Student: The target is a NIPSNAP domain-containing protein from Mycobacteriales.

Target sequence: MAEPTLYITDRVVLRPGSARAFVEAYLSAYAPQARDRGLTLERILVSPPAWIEGETNTVTATWTVSGPAGWWAAAVAARHDPAPAQWWASMAPMIVERTRSTGSRFEDVEGLCDV

Starting minibinder: SLFEKIKRDLEFPIEETAEQAATTSKFAMQIIKAEIEKLGMAEEHMQALKAINKKFLKTPLEYAAIKRVQQELIDLLKVLIKAEN

The predicted pose of the binder on its target:
Amino acid sequence: MAEPTLYITDRVVLRPGSARAFVEAYLSAYAPQARDRGLTLERILVSPPAWIEGETNTVTATWTVSGPAGWWAAAVAARHDPAPAQWWASMAPMIVERTRSTGSRFEDVEGLCDV
Amino acid sequence: SLFEKIKRDLEFPIEETAEQAATTSKFAMQIIKAEIEKLGMAEEHMQALKAINKKFLKTPLEYAAIKRVQQELIDLLKVLIKAEN
Repeated sequence: MAEPTLYITDRVVLRPGSARAFVEAYLSAYAPQARDRGLTLERILVSPPAWIEGETNTVTATWTVSGPAGWWAAAVAARHDPAPAQWWASMAPMIVERTRSTGSRFEDVEGLCDV
Repeated sequence: SLFEKIKRDLEFPIEETAEQAATTSKFAMQIIKAEIEKLGMAEEHMQALKAINKKFLKTPLEYAAIKRVQQELIDLLKVLIKAEN
């Protein structure tokens, strides 16, 4: 039986003029760390999809991992490693706000609730 | 043991939101369930885990409330660690 796919999403609102540099740093510095923790990058979206002078962009990066065990392994690795927190702290001057959420497909929720 | 690793990881202090704490607790319960089943442990341990899960599903998404349920899970892990030895 295949493990349900879990989705970990970073939603980051970047200060005007900062989003391109943020995504470049995310892909070059953060993404390799996340892959080492077992995450697979599904997509990065930029909204609006234009570099409008003086305007913010929201970057949404979605990662996948296989099942609760995969999620736990990635979360624990990040919890005990100062590098992710240090990287996010280093990017703080560019960031208006950010959130991280975990989700599953709708059809997987019932099985995830059951113990 | 896996129970010891989970307990240590849950006890590790981090900055987190109520949602993140809830997600951590829920997936910890899934992993604990699988290990109880793998080791063939006594049914009372599975029943204790199911009781915590039932409480968890009725717990408001508020940080202190979630952490109280997480502490119940940590306390269960103490019991599981002793029982597996």

Tutor: Every structure and binding outcome here is a computed prediction, not a measurement.

Student: The first trial is T17→S/T24→R. The binder's loop residue T17 has no steady contact, while T24 in helix 2 rests against the target's W71 and W72. True or false: these edits would boost predicted affinity.

Tutor: False; it stays about level, so the start remains the parent sequence. S17 makes no lasting contact either. R24 keeps W71, loses W72 and brings its positive charge near the target's R79, while binder D9 gains a salt bridge to R79. Gains and losses may cancel.

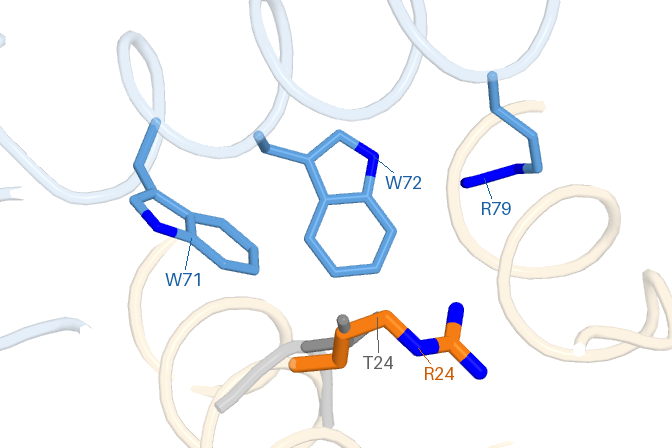
T24→R beside target W71, W72 and R79, with the old side chain gray, the new one orange and target residues blue. The close-ups each come from a single predicted structure, whose polar contacts are dashed; the description keeps to bonds found in a majority of the models.

Student: In helix 1, D9 touches target V76 and hydrogen-bonds to H80, with a backbone hydrogen bond to R79. Assume D9→E is introduced. Is binding predicted to drop?

Tutor: No, it's predicted to rise sharply, and E9 enters the parent sequence. It keeps those contacts, adds packing against target W72 and H80, and forms a salt bridge with R79. The extra methylene probably lets the same negative charge reach a better position.

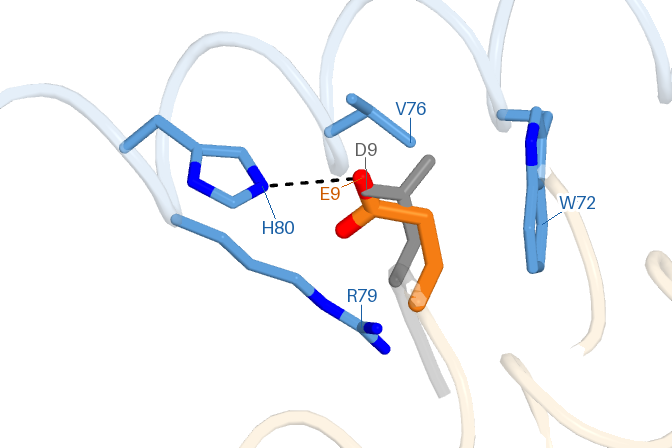
D9→E with target W72, V76, R79 and H80.

Student: Is E9→I/N53→F likely to hurt the interaction? It replaces that glutamate along with N53 in helix 3, which bonds to the target's C113 backbone and touches V115.

Tutor: Yes, it likely hurts a great deal, and the parent sequence stays. The model finds no reliable bound arrangement, so there are no new contacts to read. Losing polar anchors at two sites is a plausible cause.

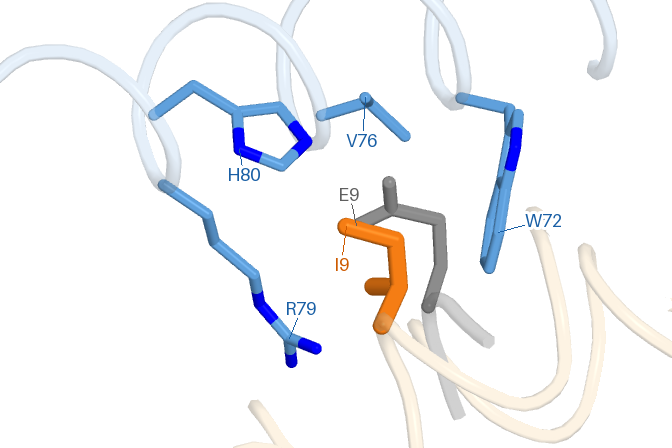
E9→I with target W72, V76, R79 and H80.

Student: In helix 2, K26 hydrogen-bonds to the target backbone at L112 and C113, and I31 lies against target A69 and W72. Assess whether K26→L/I31→L damages binding.

Tutor: It doesn't; predicted binding improves, and both edits are kept. L26 gives up the hydrogen bonds but still touches C113, and L31 has the same partners as I31. Binder M29 and Q30 now meet target V115, and Q30 trades a backbone bond at D114 for one at G111. A snugger fit along the target's tail may be responsible, though neither edit can be credited alone.

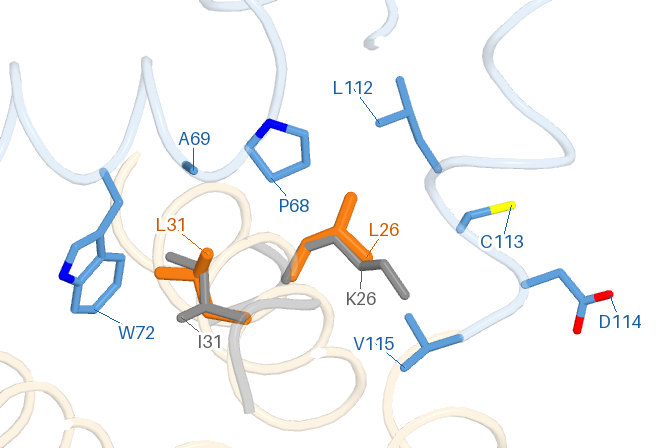
K26→L/I31→L with target A69, W72, L112 and C113.

Student: Also in helix 2, F27 nestles among target L6, P68, W71 and T102, and A28 touches W72. Does binding survive F27→W/A28→L intact?

Tutor: No, it's predicted to weaken, so both are dropped. W27 exchanges target P68 for L112 and L28 adds W71, but binder I6, F12 and T23 each lose a contact. The added bulk may push other parts of the binder out of place.

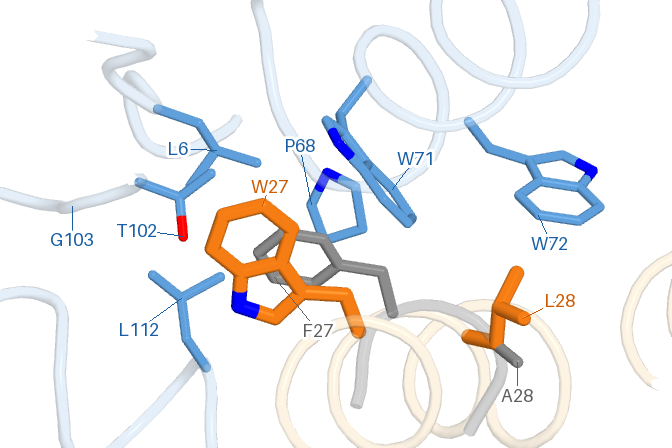
F27→W/A28→L with target L6, P68, W71, W72 and L112.

Student: L10 in helix 1 only grazes target W72 and R79, as L57 in helix 3 does C113. True or false: L10→D/L57→M would boost affinity.

Tutor: False; predicted affinity falls steeply, and the parent sequence stands. D10 still brushes W72, M57 settles against C113, and contacts along the target's tail reshuffle. That hardly explains so large a loss. One possibility is that aspartate puts a charge where the binder needs hydrophobic support.

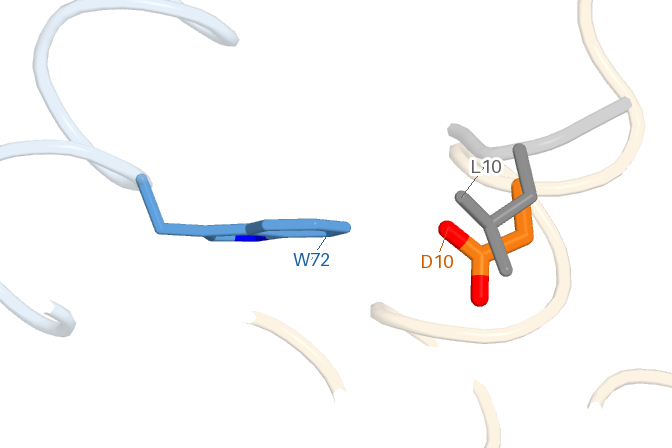
L10→D with target W72.

Student: The binder's loop residue F12 leans on target R79 and H80. With F12→E, is binding predicted to drop?

Tutor: No, it's predicted to stay about level, and the parent sequence keeps F12. E12 has no stable target contact, which suggests the ring contributes little.

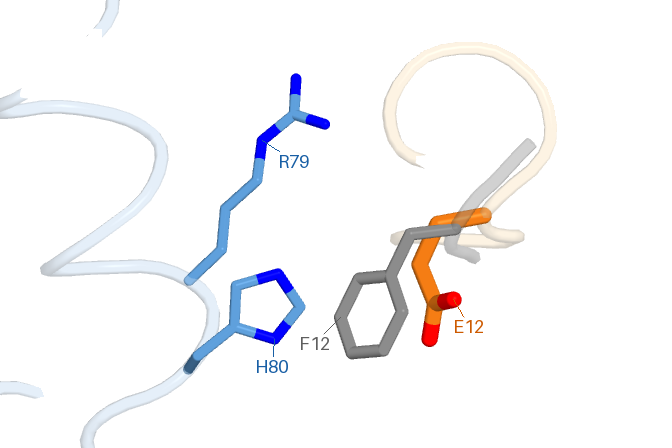
F12→E with target R79 and H80.

Student: L26 touches target C113, while Q30 in helix 2 touches P68 and V115 and bonds to the backbone of G111 and L112. Is L26→R/Q30→Y likely to hurt?

Tutor: Yes, it likely does, so neither is kept. R26 bonds to the L112 backbone, and Y30 lies against P68 and L112 without glutamine's hydrogen bonds. Binder K50 and N53 also lose bonds to the V115 backbone. The thinner bonding to the tail probably accounts for the loss.

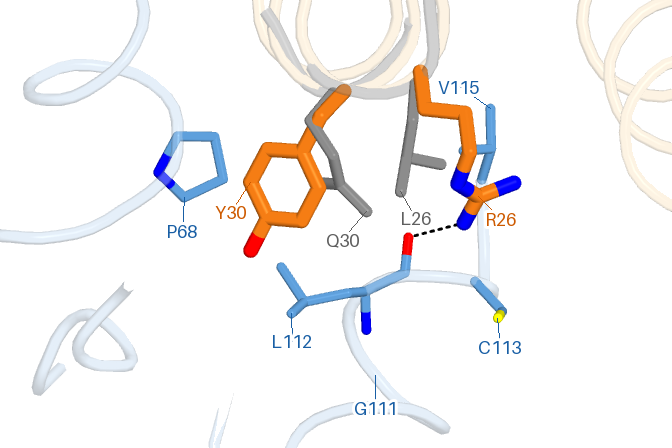
L26→R/Q30→Y with target P68, G111, L112, C113 and V115.

Student: I6 in helix 1 touches target W72, and E9 holds the salt bridge to R79. Assess whether I6→Y/E9→N damages binding.

Tutor: It does; modelled binding suffers, and the parent sequence is unchanged. Y6 still meets W72. N9 retains the hydrogen bonds but loses the salt bridge and the packing against target H80. The missing charge is the likelier cause, though tyrosine may contribute.

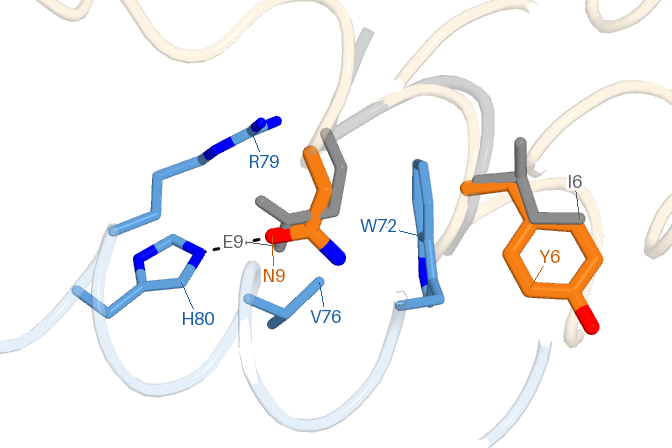
I6→Y/E9→N with target W72, V76, R79 and H80.

Student: K5 in helix 1 has no steady contact, and F27 sits among target L6, P68, W71 and T102. Does binding survive K5→H/F27→M intact?

Tutor: Yes, and it's predicted to improve, so both join the parent sequence. H5 hydrogen-bonds to target W72 and packs against it and V76. M27 keeps the ring's partners except T102. Elsewhere, binder Q20 bonds to the target's R100 backbone and L26 reaches L112. The histidine contacts and methionine's flexibility could each help; this trial cannot separate them.

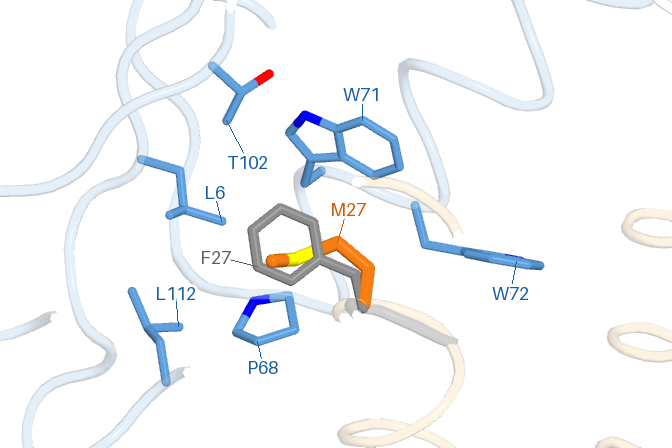
F27→M with target L6, P68, W71 and T102.

Student: E9 engages target W72, V76, R79 and H80, and F12 shares the last two. True or false: E9→L/F12→H would boost affinity.

Tutor: False; computed affinity goes down, and both are discarded. L9 touches W72 and R79, and both new residues have backbone hydrogen bonds with R79, but the salt bridge and the bond to H80 vanish. Hydrophobic contact seems a poor substitute for the carboxylate.

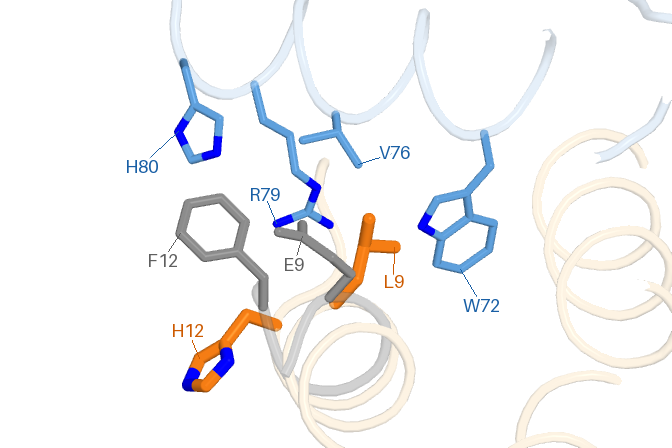
E9→L/F12→H with target W72, V76, R79 and H80.

Student: I6 rests on target W72, and K33 in helix 2 on V115. Assume I6→T/K33→H is introduced. Is binding predicted to drop?

Tutor: No, it's predicted to hold about level, leaving the parent sequence as it is. T6 and H33 keep the same partners, so these contacts appear undemanding about side-chain type.

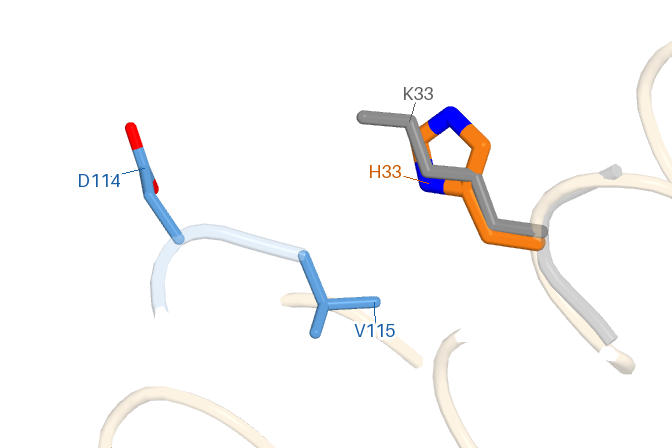
K33→H with target D114 and V115.

Student: H5 bonds to target W72 and touches V76, while F12 lies against R79 and H80. Is H5→Y/F12→Q likely to hurt the interaction?

Tutor: Yes, it likely hurts, and neither carries forward. Y5 makes the same kinds of contact as histidine, Q12 makes no steady ones, and binder Q20 loses its bond to target R100. Since F12→E sheds the loop contacts harmlessly, the larger tyrosine is a suspect, but the contacts don't settle it.

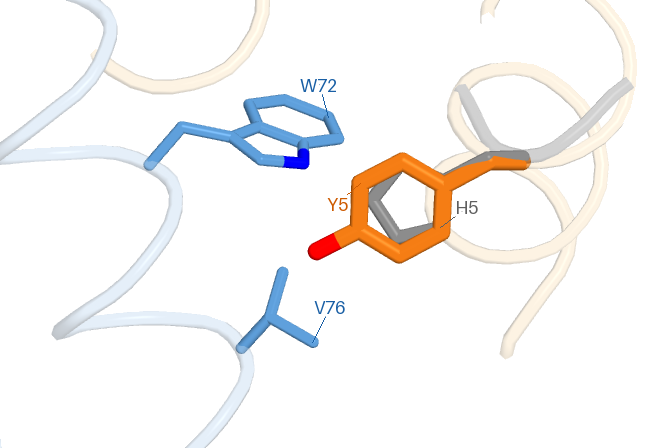
H5→Y with target W72 and V76.

Student: Q30 touches target P68 and V115 and bonds to the G111 and L112 backbone. Assess whether Q30→R damages binding.

Tutor: It doesn't; predicted binding is stable, and Q30 stays. R30 preserves those contacts and adds packing against L112. Both side chains are flexible hydrogen-bond donors, which may be why arginine can keep the backbone bonds that tyrosine loses.

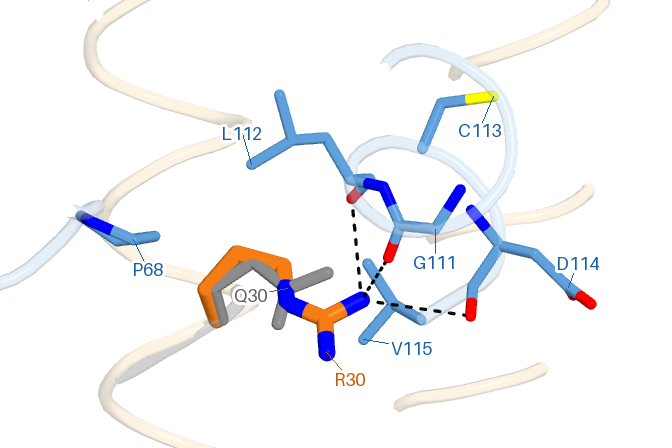
Q30→R with target P68, G111, L112 and V115.

Student: E19 in helix 2 skims target S101 and T102, and N53 bonds to the backbone of C113 and V115. Does binding survive E19→L/N53→R intact?

Tutor: No, it's expected to weaken, so the parent sequence stands. L19 packs against S101, and R53 gains a salt bridge to target D114 but loses the V115 bond. Binder Q20 and L26 also let go of R100 and L112, respectively. The new salt bridge apparently cannot repay those losses.

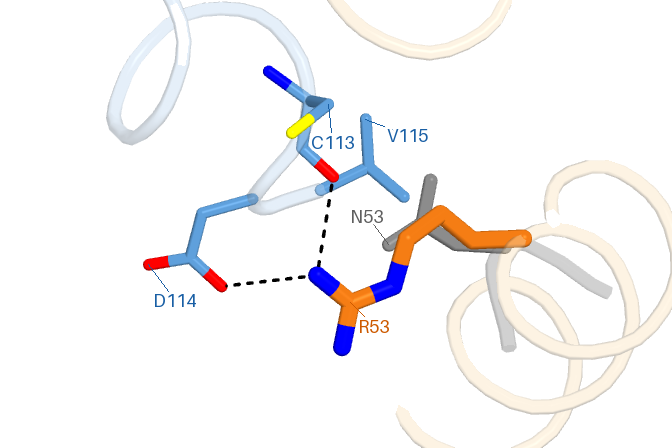
N53→R with target C113, D114 and V115.

Student: F12 contacts target R79 and H80, and T24 contacts W71 and W72. True or false: F12→E/T24→R would boost affinity.

Tutor: False; modelled affinity stays about level, and neither is adopted. E12 forms a salt bridge with R79, but R24 places a like charge near that arginine, and both R24 and binder H5 lose packing against W72. These effects may offset each other.

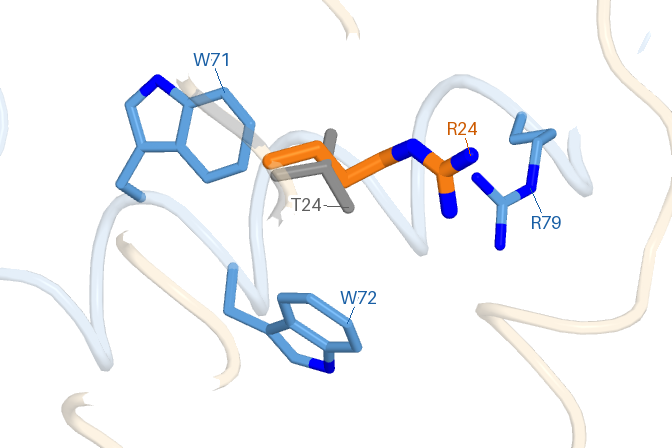
T24→R with target W71, W72 and R79.

Student: Assume F12→L replaces the ring beside target R79 and H80. Is binding predicted to drop?

Tutor: No, it's predicted to stay much the same, and F12 remains. L12 only grazes H80, again suggesting that close packing here is dispensable.

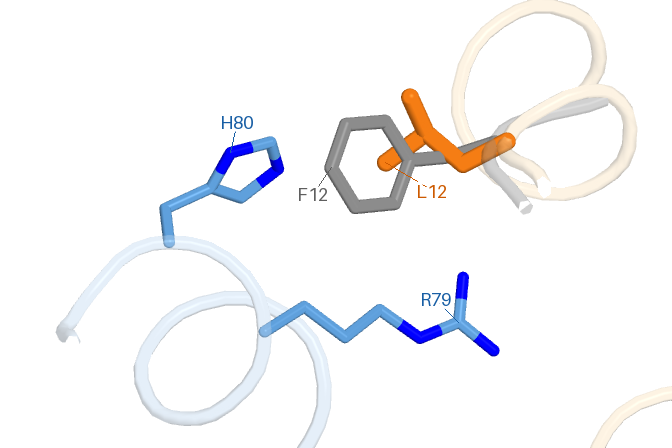
F12→L with target R79 and H80.

Student: M27 fits against target L6, P68 and W71, and N53 holds the backbone of C113 and V115. Is M27→W/N53→F likely to hurt?

Tutor: Yes, it likely hurts severely, and both are rejected. W27 adds target L112, while F53 touches C113 and V115 without hydrogen-bonding to them. Binder L10, Q20 and L26 lose contacts too. Crowding at 27 and lost bonds at 53 may both matter, though neither edit is tested alone.

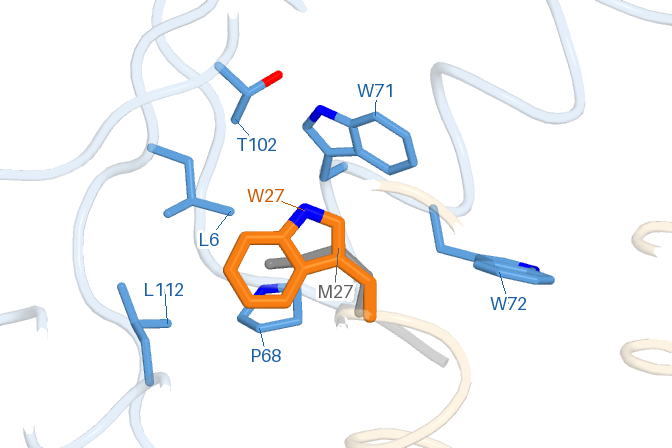
M27→W with target L6, P68, W71 and L112.

Student: Which design ranks best overall, and what does this target want from a binder?

Tutor: The best carries K5→H/D9→E/K26→L/F27→M/I31→L. It is predicted to bind far better than the start, with a confidently modelled interface.

Its sequence is: SLFEHIKRELEFPIEETAEQAATTSLMAMQLIKAEIEKLGMAEEHMQALKAINKKFLKTPLEYAAIKRVQQELIDLLKVLIKAEN

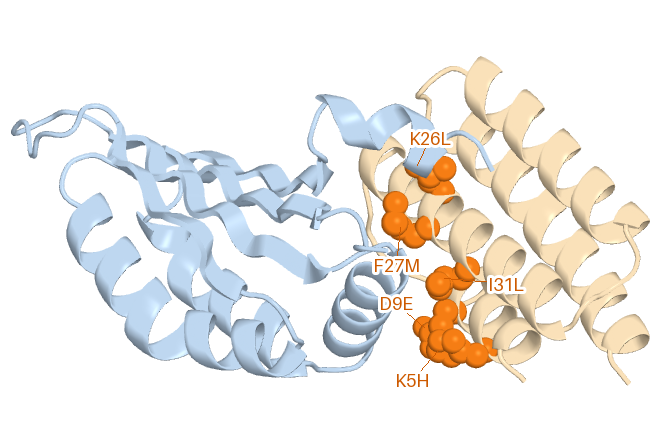
The final complex, with the target pale blue, the binder pale orange and side chains that differ from the start as orange spheres.

Tutor: The predictions most clearly favor glutamate at binder position 9, long enough to pair with target R79 while touching W72, V76 and H80. Around the target's W71 and W72, they favor histidine at 5 and moderately sized hydrophobic residues, methionine at 27 and leucine at 31. Along the target's tail, they favor leucine at 26 and side chains that hydrogen-bond to its backbone: glutamine or arginine at 30 and asparagine at 53. Most of these preferences rest on paired edits, so they are less certain than the one at 9.

Binder positions 6, 12, 24 and 33 tolerate some change. The predictions argue against removing the charge at 9, and against combinations that put aspartate at 10, tryptophan at 27, tyrosine at 5 or 30, or phenylalanine or arginine at 53.